# Substitutions in an antibody Fv directed at a Bacteroidales thioredoxin domain-containing protein

The target was a thioredoxin domain-containing protein from Bacteroidales. Its site centred on a pair of strands, the loop joining them and a neighbouring loop, with helices at the margins. All structures were computed, and every binding outcome rested on an assessment of those predicted interfaces rather than on measurement.

Target sequence: MKKVIFVLLFAAISGMTFAQKAETLVKTGMTVPDFEVKMFDGQTIQMKDLRGKVVLLNFWATWCPDCIRELARVQTDIIDRFQGKNFVFLPISRQDSYEKIKAFREKRGHTFPMGMDPDRKIYAQFATAIIPRNFIIDRDGKILYAGEGDDETSFQKLILEIEKALKTPASLKSE

Starting Fv: VH: QVQLVQSGAEVKKPGASVKVSCKAFGYTFTSYSIHWVRQAPGQGLEWVGWISPALDIANYAQKFQGRVTMTRDTSISTAYMELSRLRSDDTAVYYCARHDINYGAFDIWGQGTMVTVSS VL: DIQMTQSPSSVSASVGDRVTIACRASESSEYGPNWYQQRPGKAPQLLIYAANKLHSGVPSRFSGSGSGTDFTLTINSLQPEDFATYYCQQQYNTSLTFGGGTKLEIK

Predicted complex (target, then binder):
């Protein structure tokens, strides 16, 4: 009796430590979680409404210097590069107020769409910690890439995976 | 130079459809939303709706729900507005306009497209 | 939906006059009103954004003021090119609404 109780208590402590280290909650090949996001421009969109398009889903924040460096190159290296392709860049700021997002966008002159996740409820479906995080979603809503970090190797990999995903036509699905 | 260039004037009969195009020059088309605004002869400005070219998602004024469709082709930087089941009171100049979120306003307007609906 | 009421619907004035145009929203909005000028036969042009900020290239004789639901456009020392129709515009959620317009005519 006491040995079983002690083992259960020890396992619970170990489980708590392991859970604190978990970082990415979705995997390549999974269908992306369906969520609703309020956009900075007042629109509300659902992730399922982006089926048929390749999506770069980016989680960032105004208080994240690495995210800011990555976001500074997105207009040229992602948006302009894939202009005219069946591609969507969907950045979502986590744990930022509308006012902080507004001030940041005015300062940087950003005009592309921006999702808002002030209560972290969207981000929490994808990961437990760390930003920036990038997910590439294919035309059928499957996760092709899940990554973190803003280094040049990681960023070039994003570009290559987007290009690869754009070459694969969407599957026809039964209605 | 940054500009929006619209398709030419159209004459239509009641019950027909019209599709107006709006081509963007000199900026990244998918970085801004496009709005459509009409003006009947001698009348004021009336908002029809908007599209996000990046997201391919549109919102329409309630008056036009079920009759208007807004689309875009990002490969040629062009937005479209299609209005169906035309009536004589749809006679108007139709403008496209770029919405700049940093101004919260329409900073670039197309030249307008006259659509005349008559029997 | 926000309704925008513009007054007056028309005003006659002379070159050099000061003119004030009012715009009232039926509800407050989180977005400031914008003002547009439309000359005869032309597309509208942005004058004022966020209630009181002058768009680039707009002469300083134009100014905007107000808060909440009540806003004004003022034109100091009218010039010949200012005889046009003026519209206020506001956004509520994903919908946008224009005022009915104010036609500024030469006296």
């Amino acid at each position: 009796m006491k040995k079983v109780i002690f083992v259960l208590l020890f396992a619970a402590i170990s489980g708590m430590t392991f859970a604190q280290k978990a970082e990415t909650l979705v995997k390549t090949g999974m269908t992306v979680p369906d969520f609703e996001v309020k956009m900075f421009d007042g629109q509300t969109i659902q992730m399922k409404d982006l089926r048929g398009k390749v999506v770069l889903l980016n989680f960032w924040a105004t208080w994240c210097p690495d995210c800011i460096r990555e976001l500074a190159r997105v207009q040229t290296d992602i948006i302009d590069r894939f202009q005219g392709k069946n591609f969507v860049f969907l950045p979502i700021s986590r744990q930022d107020s509308y006012e902080k997002i507004k001030a940041f966008r005015e300062k940087r002159g950003h005009t592309f769409p921006m999702g808002m996740d002030p209560d972290r409820k969207i981000y929490a479906q994808f990961a437990t910690a760390i930003i920036p995080r990038n997910f590439i979603i294919d035309r059928d809503g499957k996760i092709l890439y899940a990554g973190e970090g803003d280094d040049e190797t990681s960023f070039q990999k994003l570009i290559l995976e987007i290009e690869k995903a754009l070459k694969t036509p969407a599957s026809l699905k039964s209605e | 130079q940054v500009q929006l260039v619209q398709s030419g004037a159209e004459v239509k009969k009641p019950g027909a459809s019209v599709k107006v195009s709006c081509k963007a020059f000199g900026y990244t088309f998918t970085s801004y939303s496009i709005h459509w605004v009409r003006q009947a002869p001698g009348q004021g400005l009336e908002w029809v709706g908007w599209i996000s070219p990046a997201l391919d998602i549109a919102n329409y004024a309630q008056k036009f729900q079920g009759r208007v469709t807004m689309t875009r082709d990002t490969s040629i930087s062009t937005a479209y507005m299609e209005l169906s089941r035309l009536r004589s009171d749809d006679t108007a100049v139709y403008y496209c306009a770029r919405h700049d979120i940093n101004y919260g306003a329409f900073d670039i307007w197309g030249q307008g497209t006259m659509v005349t609906v008559s029997s | 939906d926000i309704q925008m009421t513009q007054s007056p619907s028309s005003v006659s004035a002379s070159v050099g006059d000061r003119v004030t145009i009012a715009c009232r929203a039926s509800e407050s909005s989180e977005y400031g009103p914008n003002w547009y000028q439309q000359r005869p036969g032309k597309a509208p042009q942005l004058l004022i954004y966020a209630a009181n900020k002058l768009h680039s290239g707009v002469p300083s004789r134009f100014s905007g003021s107000g808060s909440g639901t009540d806003f004004t456009l003022t034109i100091n020392s009218l010039q010949p090119e200012d005889f046009a129709t003026y519209y206020c515009q506001q956004q509520y959620n994903t919908s946008l609404t224009f005022g009915g317009g104010t036609k500024l005519e030469i006296k």

Residues were numbered sequentially along each chain, without an antibody numbering scheme. In the starting model, the Fv lay across target Phe40 to Ile45 and the loop bearing target Thr111 and Pro113.

(1) Binding was evaluated for heavy-chain Ile57Val + heavy-chain Asn102Asp + light-chain Pro33Val, which hurt it severely in the prediction. Ile57 had rested against target Ile45, Asn102 had grazed target Arg105, Glu106 and the following loop, and Pro33 had made no consistent contact. A new carboxylate near Glu106 may have been unfavourable, but the candidate could not be placed reliably. The starting design remained the running best.

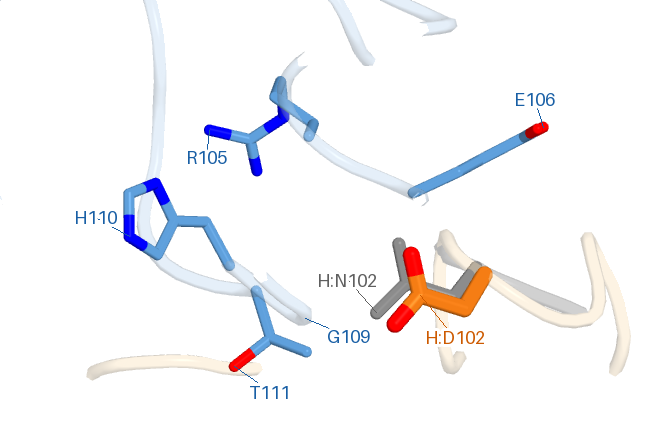
Heavy-chain Asn102Asp beside target Arg105, Glu106 and His110, with the old side chain in gray, the new in orange and target residues in blue. Here and below, any dashes link polar atoms that lie close in one sampled model; the discussion ignores those that don't recur across predictions.

(2) Predicted affinity following heavy-chain Thr28Tyr + Asn59Ser decreased sharply from that of the running best. Thr28 had hydrogen-bonded to target Asp80, and Asn59 to target Gln43. Tyrosine carries its hydroxyl much farther out and serine is shorter than asparagine, so either bond could have failed, although no dependable model showed this.

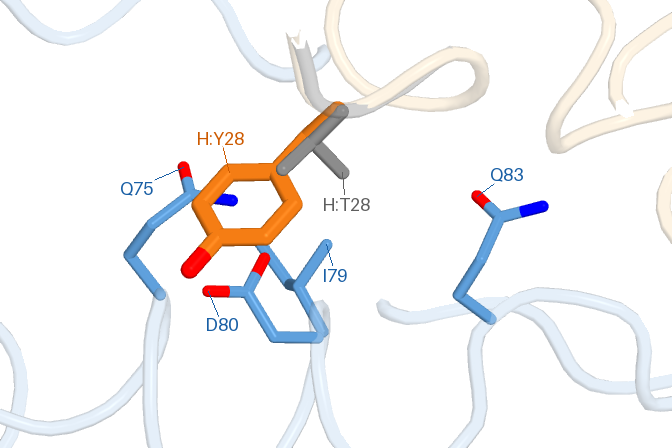
Heavy-chain Thr28Tyr with target Gln75, Ile79, Asp80 and Gln83.

(3) With heavy-chain Ser31Thr + light-chain Gln91Asn, the candidate was predicted to rank far below the running best. Ser31 had hydrogen-bonded to target Gln75 and the Thr111 backbone, and Gln91 to the backbone of target Asp41. The new arrangement was uncertain. Both substitutions preserved polarity, but an added methyl group or a shortened amide may have spoiled the bonding geometry.

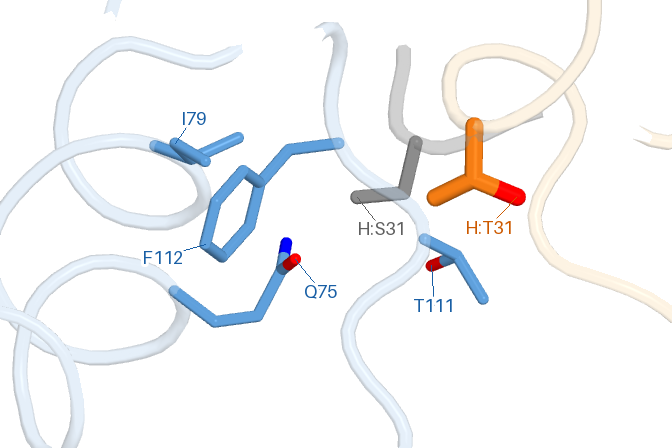
Heavy-chain Ser31Thr near target Gln75, Thr111 and Phe112.

(4) Introducing heavy-chain Tyr32Phe + Asn59Gly gave a steep decline in modelled binding. Tyr32 had lain against target Thr111, and phenylalanine kept its ring but not its hydroxyl. Glycine removed the amide that had bonded to target Gln43 and may have loosened the backbone. No reliable complex emerged, and the effects could not be separated.

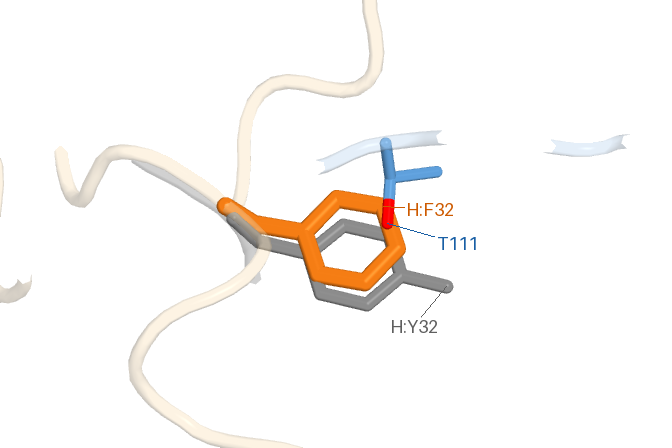
Heavy-chain Tyr32Phe beside target Thr111.

(5) Put simply, heavy-chain Ser31Tyr + Ser52Arg + Leu55Phe was predicted to make the Fv hold the target far less tightly. Ser31 had bonded to target Gln75 and Thr111, Ser52 had brushed Gln43 and Pro113, and Leu55 had fitted against Ile45 and Pro113. Every replacement was larger, suggesting crowding, but the candidate's position was unresolved.

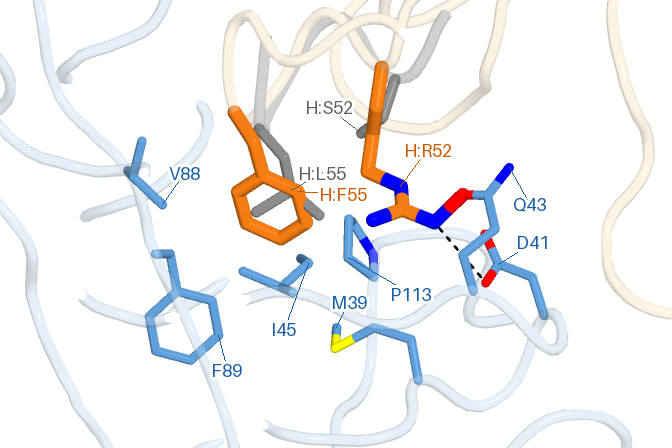
Heavy-chain Leu55Phe + Ser52Arg among target Asp41, Gln43, Ile45 and Pro113.

(6) When heavy-chain Ile57Asn + light-chain Gln91Arg was made, expected binding was much poorer. Asparagine put a polar group where Ile57 had met hydrophobic target Ile45. Arginine might seem suited to target Asp41, but Gln91 had bonded to that residue's backbone, and a longer side chain may not have fitted. The new contacts could not be established.

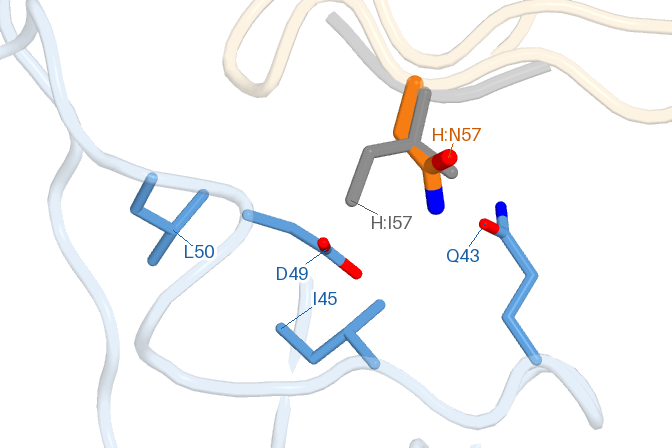
Heavy-chain Ile57Asn with target Gln43, Ile45, Asp49 and Leu50.

(7) Evaluation of light-chain Glu30Ile + Leu96Ile showed that the pair greatly harmed computed binding. Neither original residue had touched the target consistently, and the candidate had no well-defined placement, so the contacts did not explain the loss.

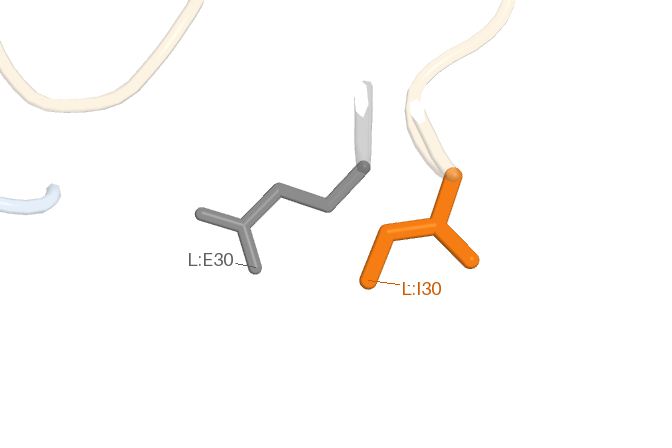
Light-chain Glu30Ile, with no target residue near enough to be drawn.

(8) Relative to the running best, modelled affinity fell steeply after heavy-chain Ser52Leu + light-chain Glu30Ile + light-chain Leu96Val. Only Ser52 had been in even light contact, with target Gln43 and Pro113, and no trustworthy complex was obtained. Leucine may have fitted poorly there, or replacing Leu96 may have disturbed the Fv itself.

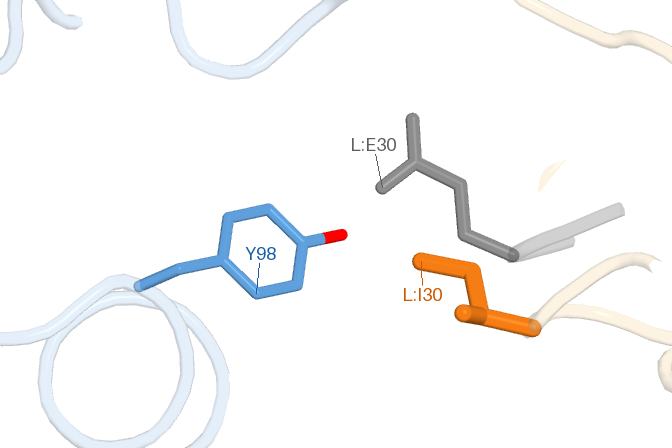
Light-chain Glu30Ile near target Tyr98.

(9) With heavy-chain Thr28His + heavy-chain Phe29His + light-chain Tyr31Arg, the candidate ranked far below the running best in predicted binding. Thr28 had bonded to target Asp80, Phe29 had skimmed Gln83, and Tyr31 had lightly met Phe40, Gly42 and Tyr98. Replacing the phenylalanine or tyrosine could have reshaped a binding loop, but the model was too uncertain to tell.

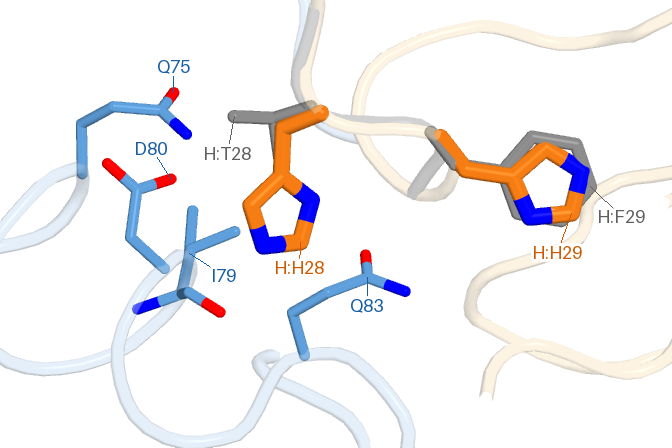
Heavy-chain Thr28His + Phe29His beside target Ile79, Asp80 and Gln83.

(10) Introducing heavy-chain Ser52Asn + light-chain Glu30Ile + light-chain Thr94Asn gave a large improvement in predicted binding, and this candidate became the running best. Thr94 had rested on target Gly42 and Gln43; Asn94 kept the Gln43 contact and hydrogen-bonded to the Thr44 backbone, a natural partner for an amide. Ile30 gained a hydrophobic contact with target Tyr98, whereas Asn52 still touched the target only lightly. Light-chain Tyr31 now met target Asp41 and bonded to the Phe40 backbone. Heavy-chain Thr28 and Ser31 lost their bonds to target Asp80 and Gln75, and Ser31 traded its backbone bond with Thr111 for a side-chain one. The interface thus appeared to shift toward the light chain. No substitution was isolated, and Glu30Ile had not sufficed in candidates 7 and 8.

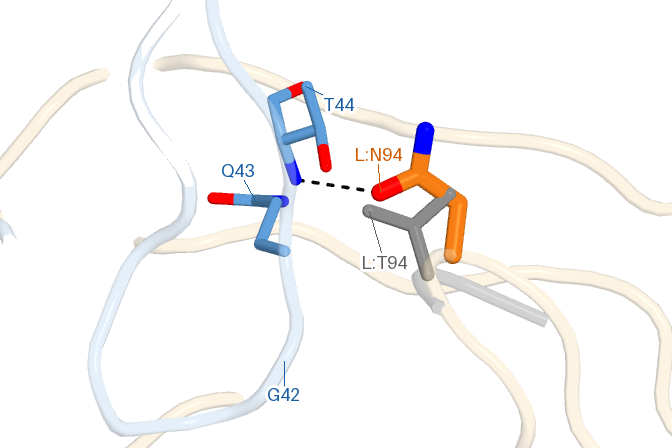
Light-chain Thr94Asn with target Gly42, Gln43 and Thr44.

(11) In short, heavy-chain Ile57Val + light-chain Asn94Ser was predicted to leave the Fv bound about as tightly, and the running best was retained. Val57 kept target Ile45, lost Leu50 and gained a backbone hydrogen bond with Gln43. Ser94 exchanged the Thr44 bond for a main-chain bond with target Gly42. Heavy-chain Asn59 took over the Thr44 backbone, and heavy-chain Ile101 lost target Phe40 but gained Thr111. These exchanges plausibly balanced.

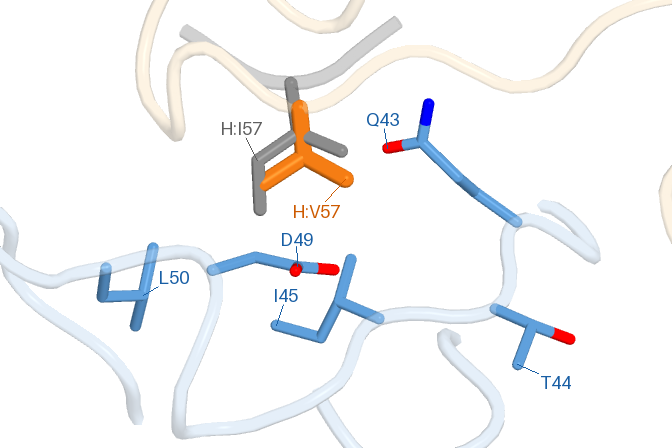
Heavy-chain Ile57Val near target Gln43, Ile45 and Leu50.

(12) When heavy-chain Asn59Arg + light-chain Asn94Pro was made, binding was expected to be far poorer. Asn59 had lightly touched target Gln43 and Thr44, the same residues engaged by Asn94. Proline cannot donate a hydrogen bond, and arginine may have crowded this strand, although no reliable geometry was available.

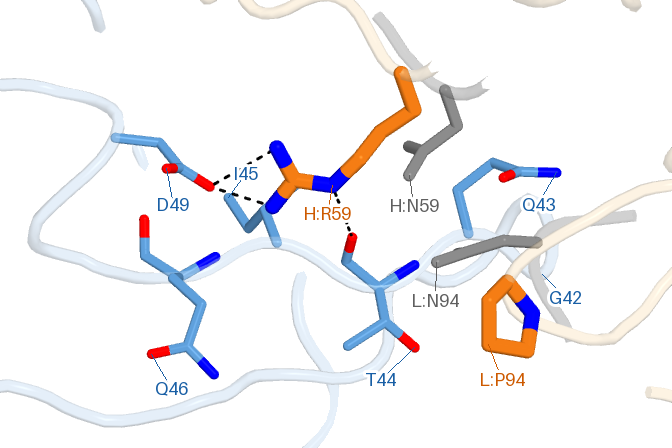
Heavy-chain Asn59Arg + light-chain Asn94Pro along target Gly42 to Gln46.

(13) Binding was modelled for heavy-chain Asn102Arg + light-chain Asn94Ser, which hurt it badly. Asn102 had bonded to the backbone of target His110, whereas Arg102 merely lay against Gly109 and Thr111. Ser94 again bonded to target Gly42 instead of Thr44, but lost its packing against Gln43. On the heavy chain, Ser31, Trp50 and Ile57 lost contacts while Tyr32 and Asn59 gained them. Since Asn94Ser had been tolerated in candidate 11, albeit alongside Ile57Val, arginine was the likelier cause.

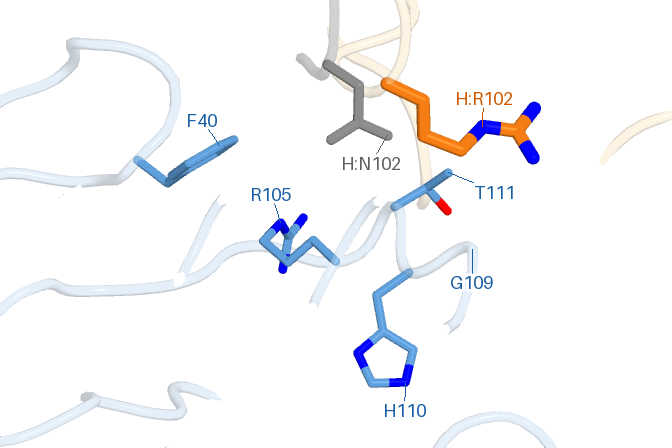
Heavy-chain Asn102Arg with target Arg105, Gly109, His110 and Thr111.

(14) Computed affinity following heavy-chain Ile57Phe + heavy-chain Asn59Arg + light-chain Asn94Ser dropped far below that of the running best. Ile57 had fitted against target Ile45 and Leu50, with Asn59 and Asn94 beside Gln43 and Thr44. The candidate could not be positioned with confidence, but the added bulk along this strand, including the arginine shared with candidate 12, was a plausible cause.

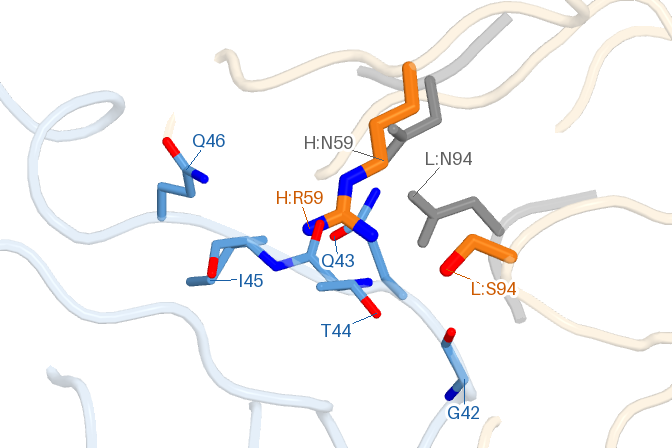
Light-chain Asn94Ser + heavy-chain Asn59Arg beside target Gly42, Gln43 and Thr44.

(15) With heavy-chain Ala54Thr + heavy-chain Asp56Arg + light-chain Tyr31Trp, the candidate was predicted to rank far beneath the running best. Ala54 had sat against target Pro113, Asp56 had formed a salt bridge with Lys53, and Tyr31 had bonded to the Phe40 backbone while contacting Asp41, Gly42 and Tyr98. Reversing the charge beside Lys53, losing the tyrosine hydroxyl and adding bulk could each have contributed; the new contacts were indeterminate.

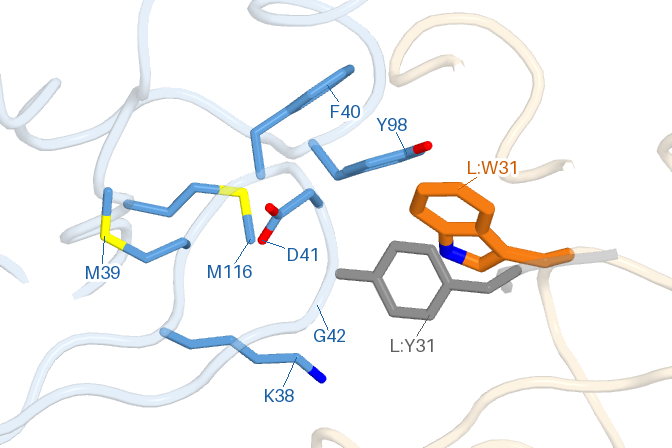
Light-chain Tyr31Trp among target Phe40, Asp41, Gly42 and Tyr98.

(16) Introducing heavy-chain Pro53Ile + Ile57Val gave an improvement in predicted binding, and both substitutions were kept. Val57 retained target Ile45, contacted Asp49 in place of Leu50 and again made a backbone hydrogen bond with Gln43, while heavy-chain Ile101 lost target Phe40. Position 53 had no consistent target contact before or after. Removing proline may have let the loop settle, but neither substitution was tested alone.

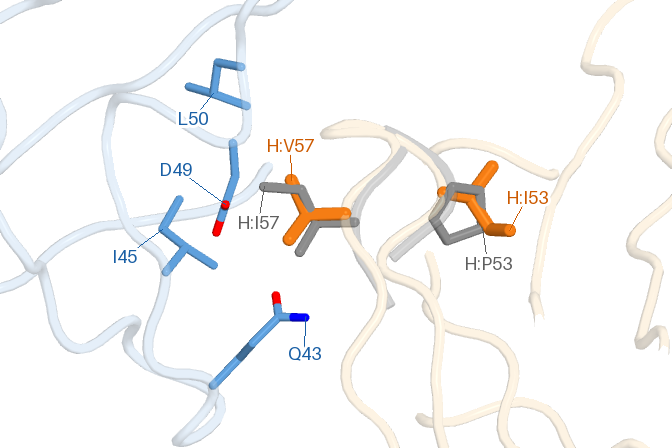
Heavy-chain Pro53Ile + Ile57Val with target Gln43, Ile45, Asp49 and Leu50.

Candidate 16 was the best overall, with a confidently modelled interface and far better predicted binding than the start. It carried heavy-chain Ser52Asn + Pro53Ile + Ile57Val and light-chain Glu30Ile + Thr94Asn.

Final Fv: VH: QVQLVQSGAEVKKPGASVKVSCKAFGYTFTSYSIHWVRQAPGQGLEWVGWINIALDVANYAQKFQGRVTMTRDTSISTAYMELSRLRSDDTAVYYCARHDINYGAFDIWGQGTMVTVSS VL: DIQMTQSPSSVSASVGDRVTIACRASESSIYGPNWYQQRPGKAPQLLIYAANKLHSGVPSRFSGSGSGTDFTLTINSLQPEDFATYYCQQQYNNSLTFGGGTKLEIK

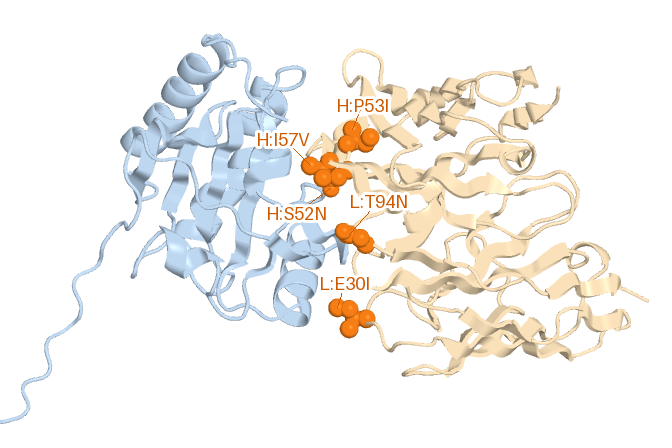
The final complex, with the target in pale blue, the binder in pale orange and side chains differing from the start as orange spheres.

Against this target, the predictions favoured polar side chains placed to reach its backbone: light-chain Tyr31, Gln91 and Asn94 for target Phe40, Asp41 and Thr44, and heavy-chain Asn102 for His110. Compact polar residues, heavy-chain Ser31 and Asn59, bonded to target Thr111 and Gln43, and acidic heavy-chain Asp56 paired with Lys53. Aromatic and aliphatic packing completed the interface, with heavy-chain Trp50 over target Asp41 to Gln43, heavy-chain Ala54 and Leu55 on Pro113, heavy-chain Val57 on Ile45, and light-chain Ile30 on Tyr98.

The predictions disfavoured combinations that put arginine at heavy-chain positions 52, 56, 59 or 102 or light-chain positions 31 or 91, put asparagine or phenylalanine at heavy-chain position 57, or replaced light-chain Leu96. Because substitutions always came in groups, these preferences for individual positions remained inferences.